# Minibinder variants against a CBS domain-containing protein

The target was a CBS domain-containing protein with this sequence: MNIAFFLLPKQEVTCVTSDSTLRQTLERMEYHRFTAVPILNKEGKYIGTVTEGDLLWYMKNAEGKISFENASKFLLKDVPLRLDIKPVSIDANMEDLINLAKVQNFVPVVDDMERFIGIVRRSQIIEYCEGIVSKESMKAK

The starting minibinder, 67 residues long, was: MTREEARRIIERAYRRYRGRAYPRVVRGLYLEAIEQAEHTKDPDAVLRRFLTILAVLQGVSVEELLQ

The two are predicted to dock like this:
């Protein structure tokens, strides 16, 4: 089954840009209660995903030089990303995402120019798999 | 709205856009939306989801899809 029907479109996804400040990133994640958000460049291309852990350890390793008061002076592009969260093409099928769902909370989706078009959440992948299991159970009756 | 009303809107939008961006993806989206519209208890939700995703794929607004 094609992933497009399960897509959470980019208009409904909280993202940050590569030129966002550390403060903007922290505030976006806090407000929306996200532990990870996609990073886009100015052309809308997906370049990675930043996590709360990435920000936490970046600030800890600064040994008190970074705080919420001065976080606007620091750029997200300088934060090392600890996880390589790779996107999939919009042409992918839901079955292709099952292994990614084991280790990722969501799967970023891109077009053929690598522009970000949305995500598929782990919950959507699980619901898809649950629906298949239910249909097979009904056939066995 | 009724399932039939949702189906007609889905079909009209598909016919207008099937030869545009991502034609194989759009066809898959359409076939899935039609199947769900036939059995859904909430045709509005099926329609809104179809139109939202189609609009993203085509780079247009939902209002433009409905013209």
């Amino acid at each position: 089954m094609n992933i497009a029907f399960f897509l959470l479109p980019k208009q409904e996804v909280t993202c940050v840009t590569s030129d966002s400040t550390l403060r903007q990133t922290l505030e976006r994640m806090e407000y929306h209660r996200f532990t990870a958000v996609p990073i886009l460049n100015k052309e809308g291309k997906y370049i990675g995903t930043v996590t709360e852990g990435d920000l936490l350890w970046y600030m800890k390793n600064a040994e008190g030089k970074i705080s919420f008061e001065n976080a606007s002076k620091f750029l997200l592009k300088d934060v090392p990303l600890r996880l390589d969260i790779k996107p999939v093409s919009i042409d992918a099928n839901m079955e292709d995402l099952i292994n990614l769902a084991k280790v990722q909370n969501f799967v970023p989706v891109v077009d053929d120019m690598e522009r970000f078009i949305g995500i598929v959440r782990r919950s959507q992948i699980i619901e898809y798999c649950e629906g298949i299991v239910s249909k097979e159970s009904m056939k066995a009756k | 709205m009724t399932r039939e009303e949702a189906r007609r809107i889905i079909e009209r939008a598909y016919r207008r856009y099937r030869g545009r961006a991502y034609p194989r993806v759009v066809r898959g989206l359409y076939l899935e939306a039609i199947e769900q519209a036939e059995h859904t208890k909430d045709p509005d939700a099926v329609l809104r989801r179809f139109l939202t995703i189609l609009a993203v794929l085509q780079g247009v607004s939902v209002e433009e899809l409905l013209q």

All structures and binding changes below were predicted by computer, and none was measured.

Mutant 1. E35D+Q36M+V56Y made computed binding go up, and this became the parent. On the binder's third helix, Val56 had touched only target Ile117. Tyr56 also reached target Leu7, Pro9 and Gln11, and hydrogen-bonded to the backbone of Lys10 and Ile117. On the second helix, Met36 lay against target Phe5 as Gln36 had, and position 35 had no steady partner before or after. Binder Thr52 and Leu57 lost their contacts with target Pro9 and Ile90, respectively. The tyrosine seemed the likeliest source of the gain, though it was never introduced alone.

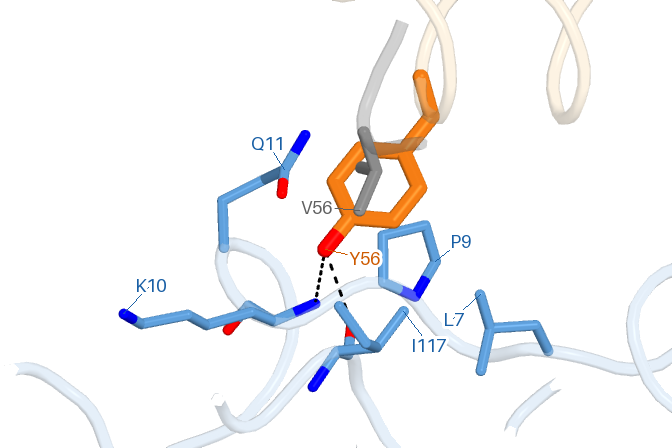
V56Y, with the old side chain in gray, the new one in orange, and target Leu7, Pro9, Lys10, Gln11 and Ile117 in blue. Only one of the repeated predictions is pictured each time, with dashes for its possible hydrogen bonds; a bond that most other predictions lack is treated as absent in the text.

Mutant 2. R49Y was predicted to be very damaging. Arg49, on the binder's third helix, had rested against target Phe5 and hydrogen-bonded to the backbone of Phe5 and Leu7. With tyrosine, the binder could not be placed reliably on the target. Arginine's tip can donate hydrogen bonds to neighboring carbonyls at once, which a hydroxyl on a rigid ring probably could not imitate.

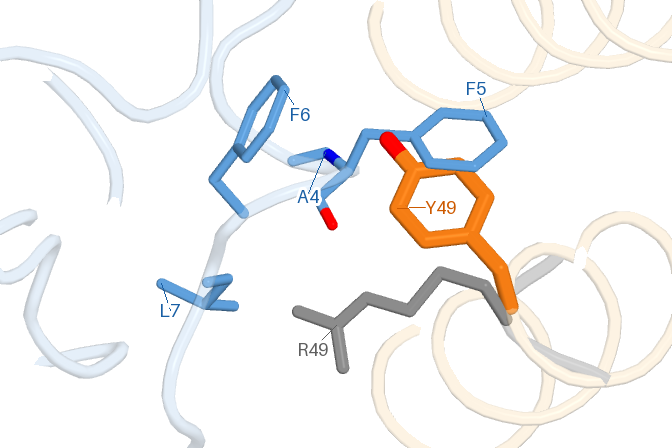
R49Y laid onto the parent's pose, beside target Ala4, Phe5, Phe6 and Leu7.

Mutant 3. With R49N, predicted binding was far weaker, and again no trustworthy complex emerged. Asparagine can donate hydrogen bonds, but it is much shorter than arginine and presumably fell short of the target backbone.

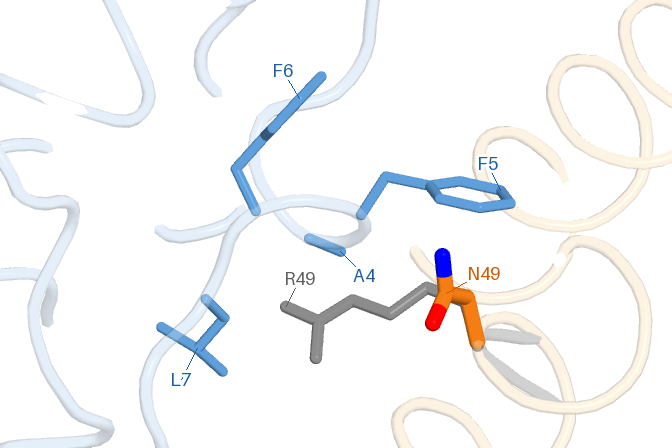
R49N superimposed on the parent's pose, with target Ala4 through Leu7.

Mutant 4. Y56R sent computed binding sharply down and left the binding mode uncertain. The parent's tyrosine had sat among target Leu7, Pro9, Gln11 and Ile117. That largely nonpolar patch probably suited a flat ring better than a flexible side chain with a charge to bury.

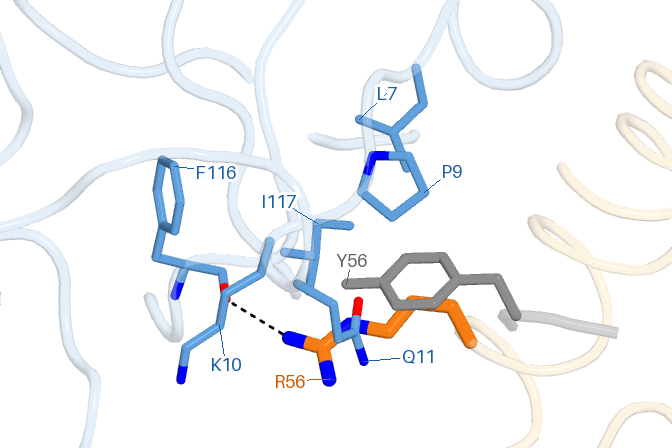
Y56R among target Leu7, Pro9, Lys10, Gln11, Phe116 and Ile117.

Mutant 5. Y22R+V25L+E32S was expected to be a much weaker binder. In the parent, Tyr22 in a binder loop had touched and hydrogen-bonded to target Asp111. On the second helix, Val25 had met target Ile90 and Asp91, while Glu32 lay against target Met1 and Phe5. The mutant had no dependable placement, so the loss could not be divided among the replacements.

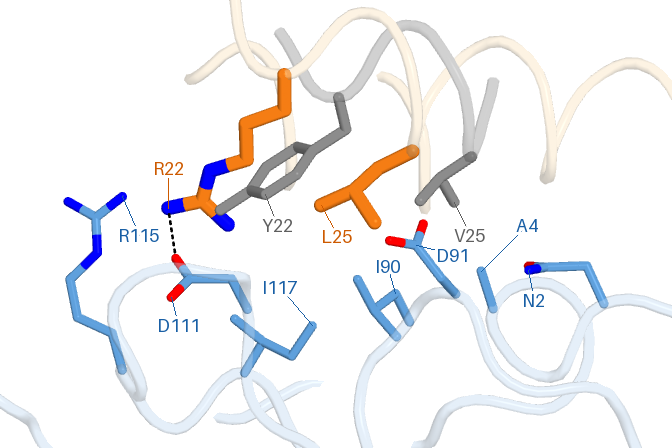
Y22R+V25L near target Ile90, Asp91, Asp111, Arg115 and Ile117.

Mutant 6. R49L made predicted binding much weaker, with no convincing docked structure. Leucine might have made a nonpolar contact with target Phe5, but its side chain cannot form hydrogen bonds. This suggested that the arginine's bonds to the target backbone were its main contribution.

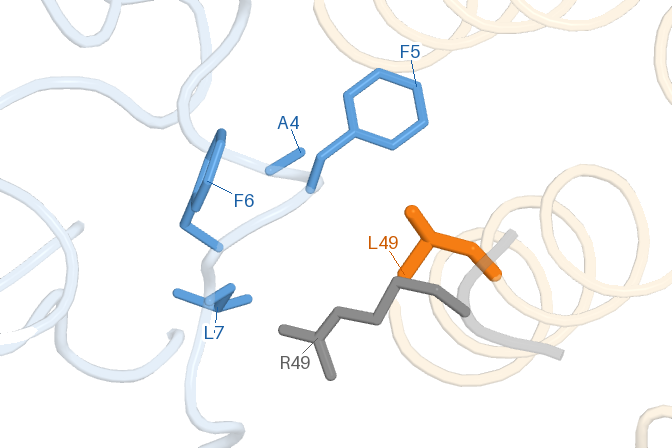
R49L facing target Ala4, Phe5, Phe6 and Leu7.

Mutant 7. After R49K, computed binding went down, though less than with the earlier replacements here. Lys49 kept the contact with target Phe5 and the hydrogen bond to its backbone, but lost the bond to Leu7. Binder Leu29 also came away from target Ala4. A long, positive side chain apparently did part of the job, while bridging Phe5 and Leu7 seemed to need arginine's broad guanidinium group.

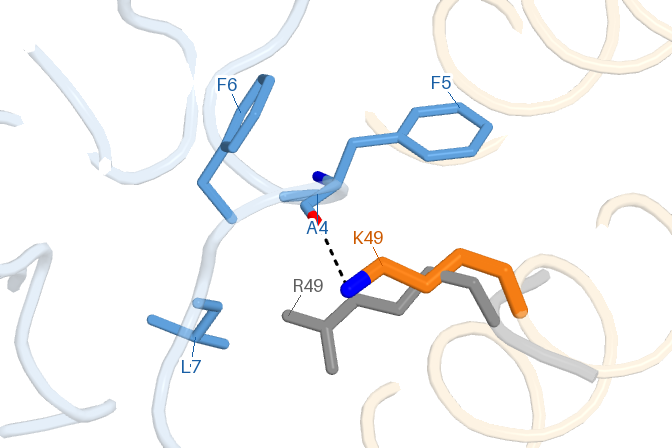
R49K alongside target Ala4 through Leu7.

Mutant 8. Y56N was predicted to be severely damaging, and the binder found no well-defined position. A small polar amide probably could not cover the target surface from Leu7 and Pro9 across to Ile117 as the ring had.

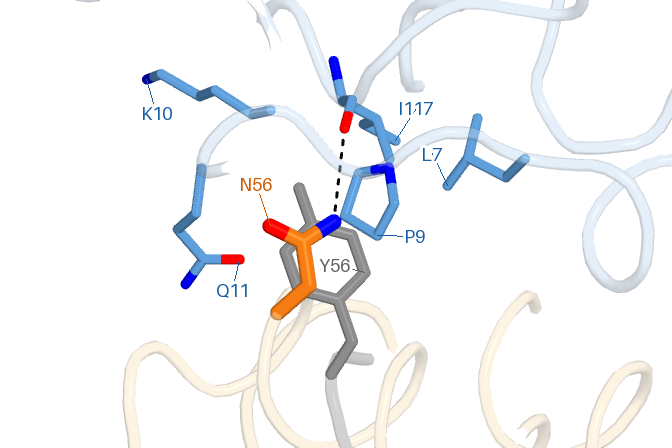
Y56N with target Leu7, Pro9, Lys10, Gln11 and Ile117.

Mutant 9. Y56Q gave far weaker predicted binding and another unresolved complex. Glutamine's extra length over asparagine did not help. Taken with the arginine result, this implied that hydrogen-bonding groups at position 56 were not enough without tyrosine's shape and aromatic surface.

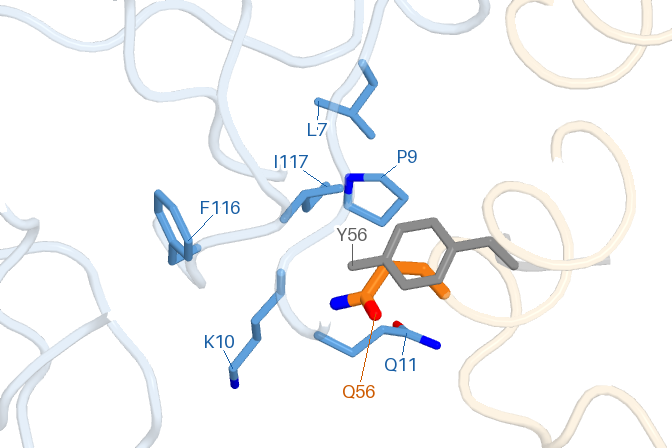
Y56Q with target Leu7, Pro9, Lys10, Gln11, Phe116 and Ile117.

Mutant 10. I53Y drove computed binding far down, and no reliable arrangement was found. Ile53 had touched target Ala4 from the binder's third helix, where it sat between Arg49 and Tyr56. A tyrosine may have been too bulky for that spot, disturbing the backbone hydrogen bonds on either side.

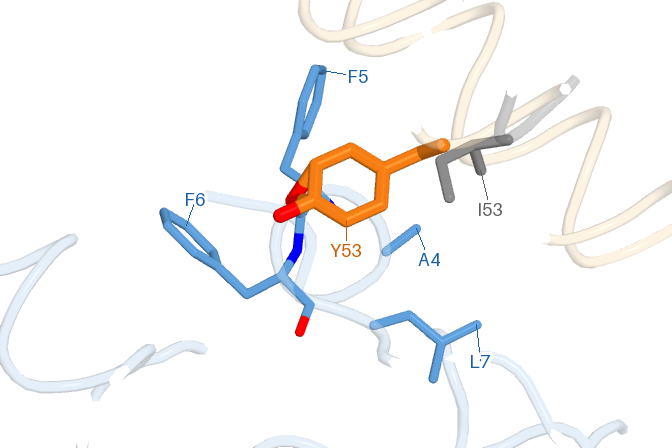
I53Y next to target Ala4, Phe5, Phe6 and Leu7.

Mutant 11. V25I was expected to be a far weaker binder. Val25 had fitted against target Ile90 and Asp91, and one added carbon was enough to leave the binder's placement in doubt. Since the chemistry hardly changed, a shortage of room was the most plausible reason.

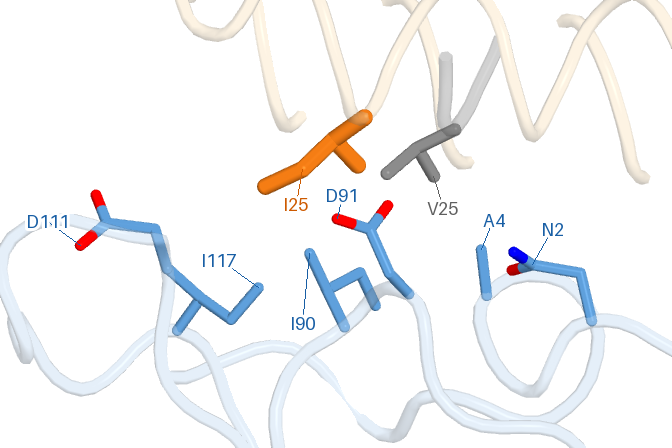
V25I near target Asn2, Ala4, Ile90 and Asp91.

Mutant 12. M36R made predicted binding much stronger, and it replaced mutant 1 as the parent. Met36 had touched target Phe5, whereas Arg36 lay against both Phe5 and Phe6. Next door, binder Asp35 gained a salt bridge to target Lys135. Arginine can lay its long chain and flat, charged tip against aromatic rings, which may have suited these phenylalanines.

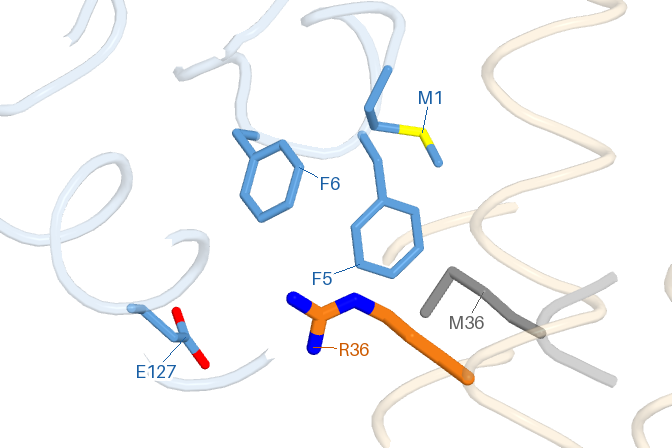
M36R with target Met1, Phe5, Phe6 and Glu127.

Mutant 13. With E32N, computed binding went down. Glu32 had spanned target Met1, Phe5 and Phe6, and the shorter Asn32 no longer reached Phe6. Binder Arg24 gained a salt bridge to target Asp91, but that did not make up the difference. The glutamate had formed no salt bridge, so its length may have mattered more than its charge.

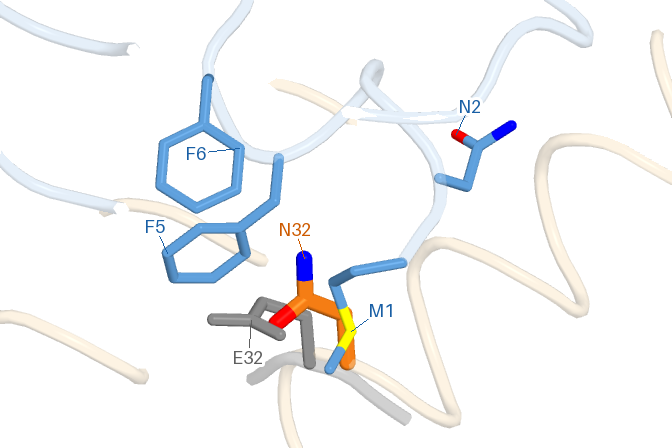
E32N beside target Met1, Asn2, Phe5 and Phe6.

Mutant 14. R7L+G28A+E32S was predicted to be highly damaging. Position 7, on the binder's first helix, had no lasting target contact either way. On the second helix, Gly28 had only grazed target Met1 and Asn2, and Ala28 settled against Asn2. Ser32 kept target Met1 and hydrogen-bonded to the Asn2 backbone, but gave up Phe5 and Phe6. Binder Tyr22, Asp35 and Arg36 lost target Ile90, Lys135 and Phe6, respectively, while Arg24 gained the Asp91 salt bridge. Shortening position 32 was a reasonable suspect given mutant 13, but its effect was not isolated.

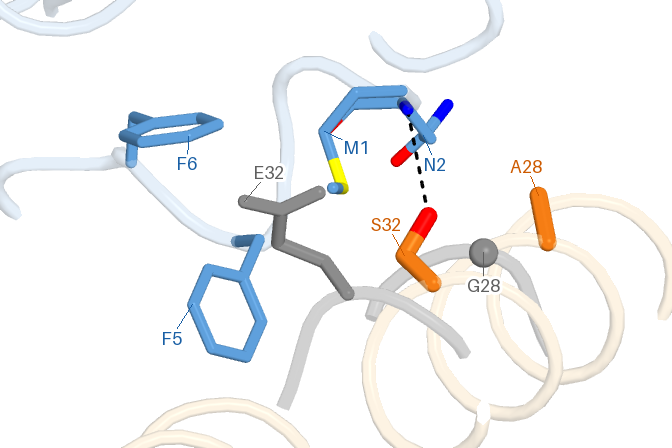
G28A+E32S opposite target Met1, Asn2, Phe5 and Phe6.

Mutant 15. G28K was predicted to be tolerated, with essentially no change, and the parent was kept. Lys28 leaned on target Asn2, binder Arg49 picked up target Phe6, and Arg24 paired with target Asp91. In exchange, binder Ala33 lost target Phe5, Asp35 lost its salt bridge, and Arg36 lost Phe6. There was evidently room for a long side chain, and the gains and losses may have canceled.

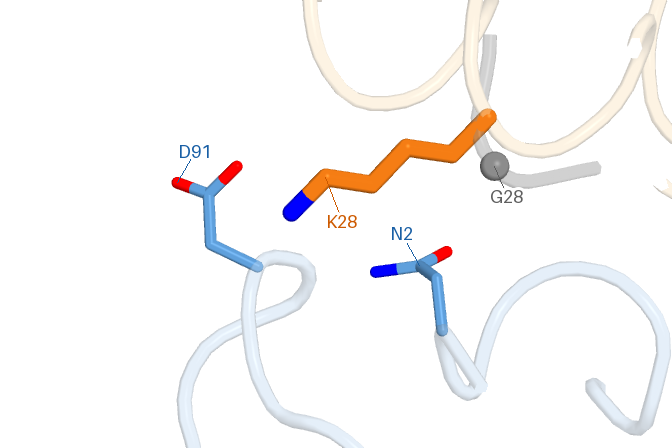
G28K with target Asn2 and Asp91.

Mutant 16. For Y22R+G28M+A33T, predicted binding was far weaker, and no credible complex was obtained. The replacements removed the tyrosine that had met target Ile90 and Asp111, enlarged Gly28, and put a branched residue where Ala33 had touched target Phe5. Y22R had also appeared in mutant 5, so placing a positive charge near Asp111 was no guarantee of a gain, though it was never tested by itself.

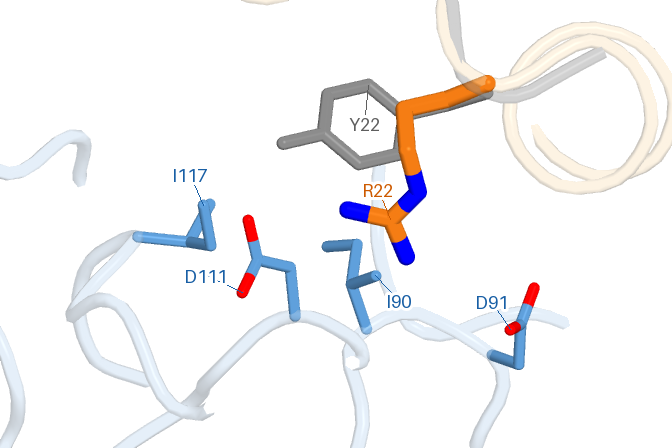
Y22R laid onto the parent's pose, with target Ile90, Asp91, Asp111 and Ile117.

Mutant 17. V25A raised computed binding by a large margin and became the parent. Ala25 still touched target Ile90, and its backbone now hydrogen-bonded to Asp91. Binder Arg24 also settled against Asp91 and formed a salt bridge with it, although Arg36 let go of target Phe6. The smaller side chain probably let this end of the helix sit closer to the target, which fitted the opposite result with isoleucine.

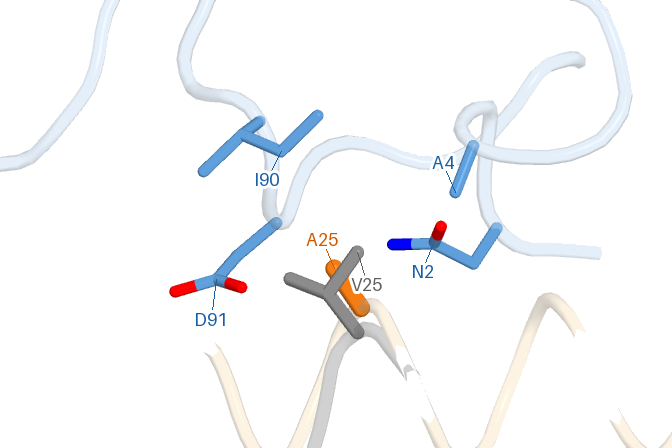
V25A beside target Asn2, Ala4, Ile90 and Asp91.

Mutant 18. R24H+R49W+I53V was expected to be a much weaker binder. His24 stayed against target Asp91 but traded the salt bridge for a hydrogen bond to its backbone. Trp49 touched target Phe5, Leu8 and Pro9 and kept the backbone bond to Phe5, but lost the one to Leu7. Val53 only brushed target Ala4, Leu7 and Pro9, where Ile53 had been well seated. Binder Asp35 also lost its salt bridge, and Tyr56 lost target Leu7. Any of the replacements could have contributed, and the tryptophan's new contacts did not compensate.

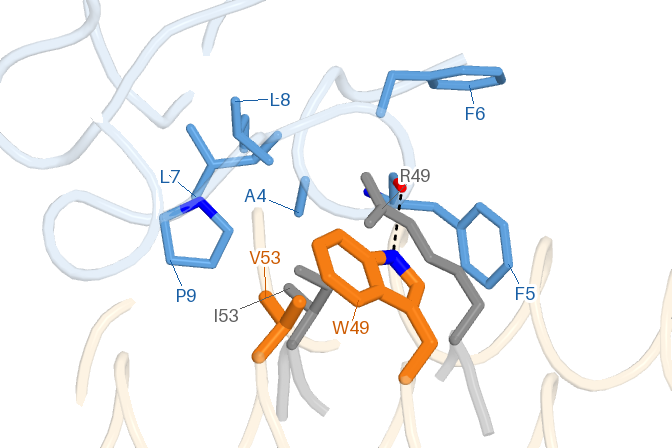
R49W+I53V along target Ala4 through Pro9.

The best design overall was mutant 17, which carried V25A+E35D+Q36R+V56Y relative to the start. Its interface was modelled with confidence, and its predicted binding was far stronger than that of the starting design.

Its sequence was: MTREEARRIIERAYRRYRGRAYPRAVRGLYLEAIDRAEHTKDPDAVLRRFLTILAYLQGVSVEELLQ

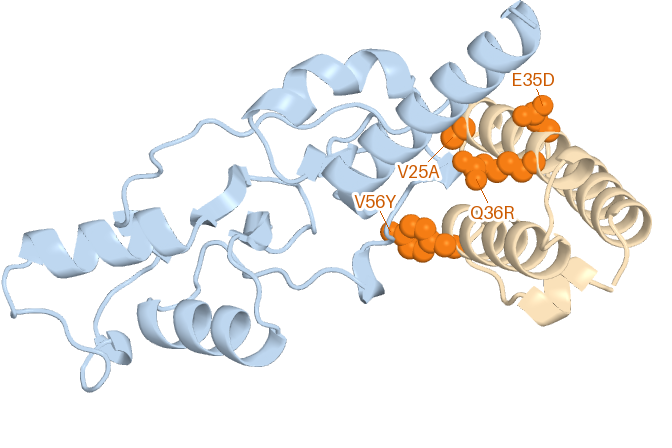
The final complex, with the target in pale blue, the binder in pale orange, and side chains that differ from the start as orange spheres.

The predictions favored a binder whose third helix gripped the target's backbone and covered the nonpolar surface beside it. That meant arginine at position 49, bonded to target Phe5 and Leu7, and tyrosine at 56, lying over target Leu7, Pro9, Gln11 and Ile117 and bonded to the Ile117 backbone. Between them, a medium-sized isoleucine at 53 fitted against target Ala4, Leu7 and Pro9.

On the second helix, they favored a small alanine at 25 against target Ile90, with Arg24 pairing with target Asp91. Long side chains, glutamate at 32 and arginine at 36, did best around target Phe5, which binder Leu29 and Ala33 also touched. The loop residue Tyr22 met target Ile90 and Asp111, although its own contribution was not isolated. Position 28 accepted lysine, and the salt bridge from Asp35 to target Lys135 disappeared in that mutant at no net predicted cost.

The changes to avoid, by these predictions, were replacing Arg49 even with lysine, exchanging Tyr56 for an amide or arginine, putting a bulky ring at 53, enlarging position 25 and shortening position 32.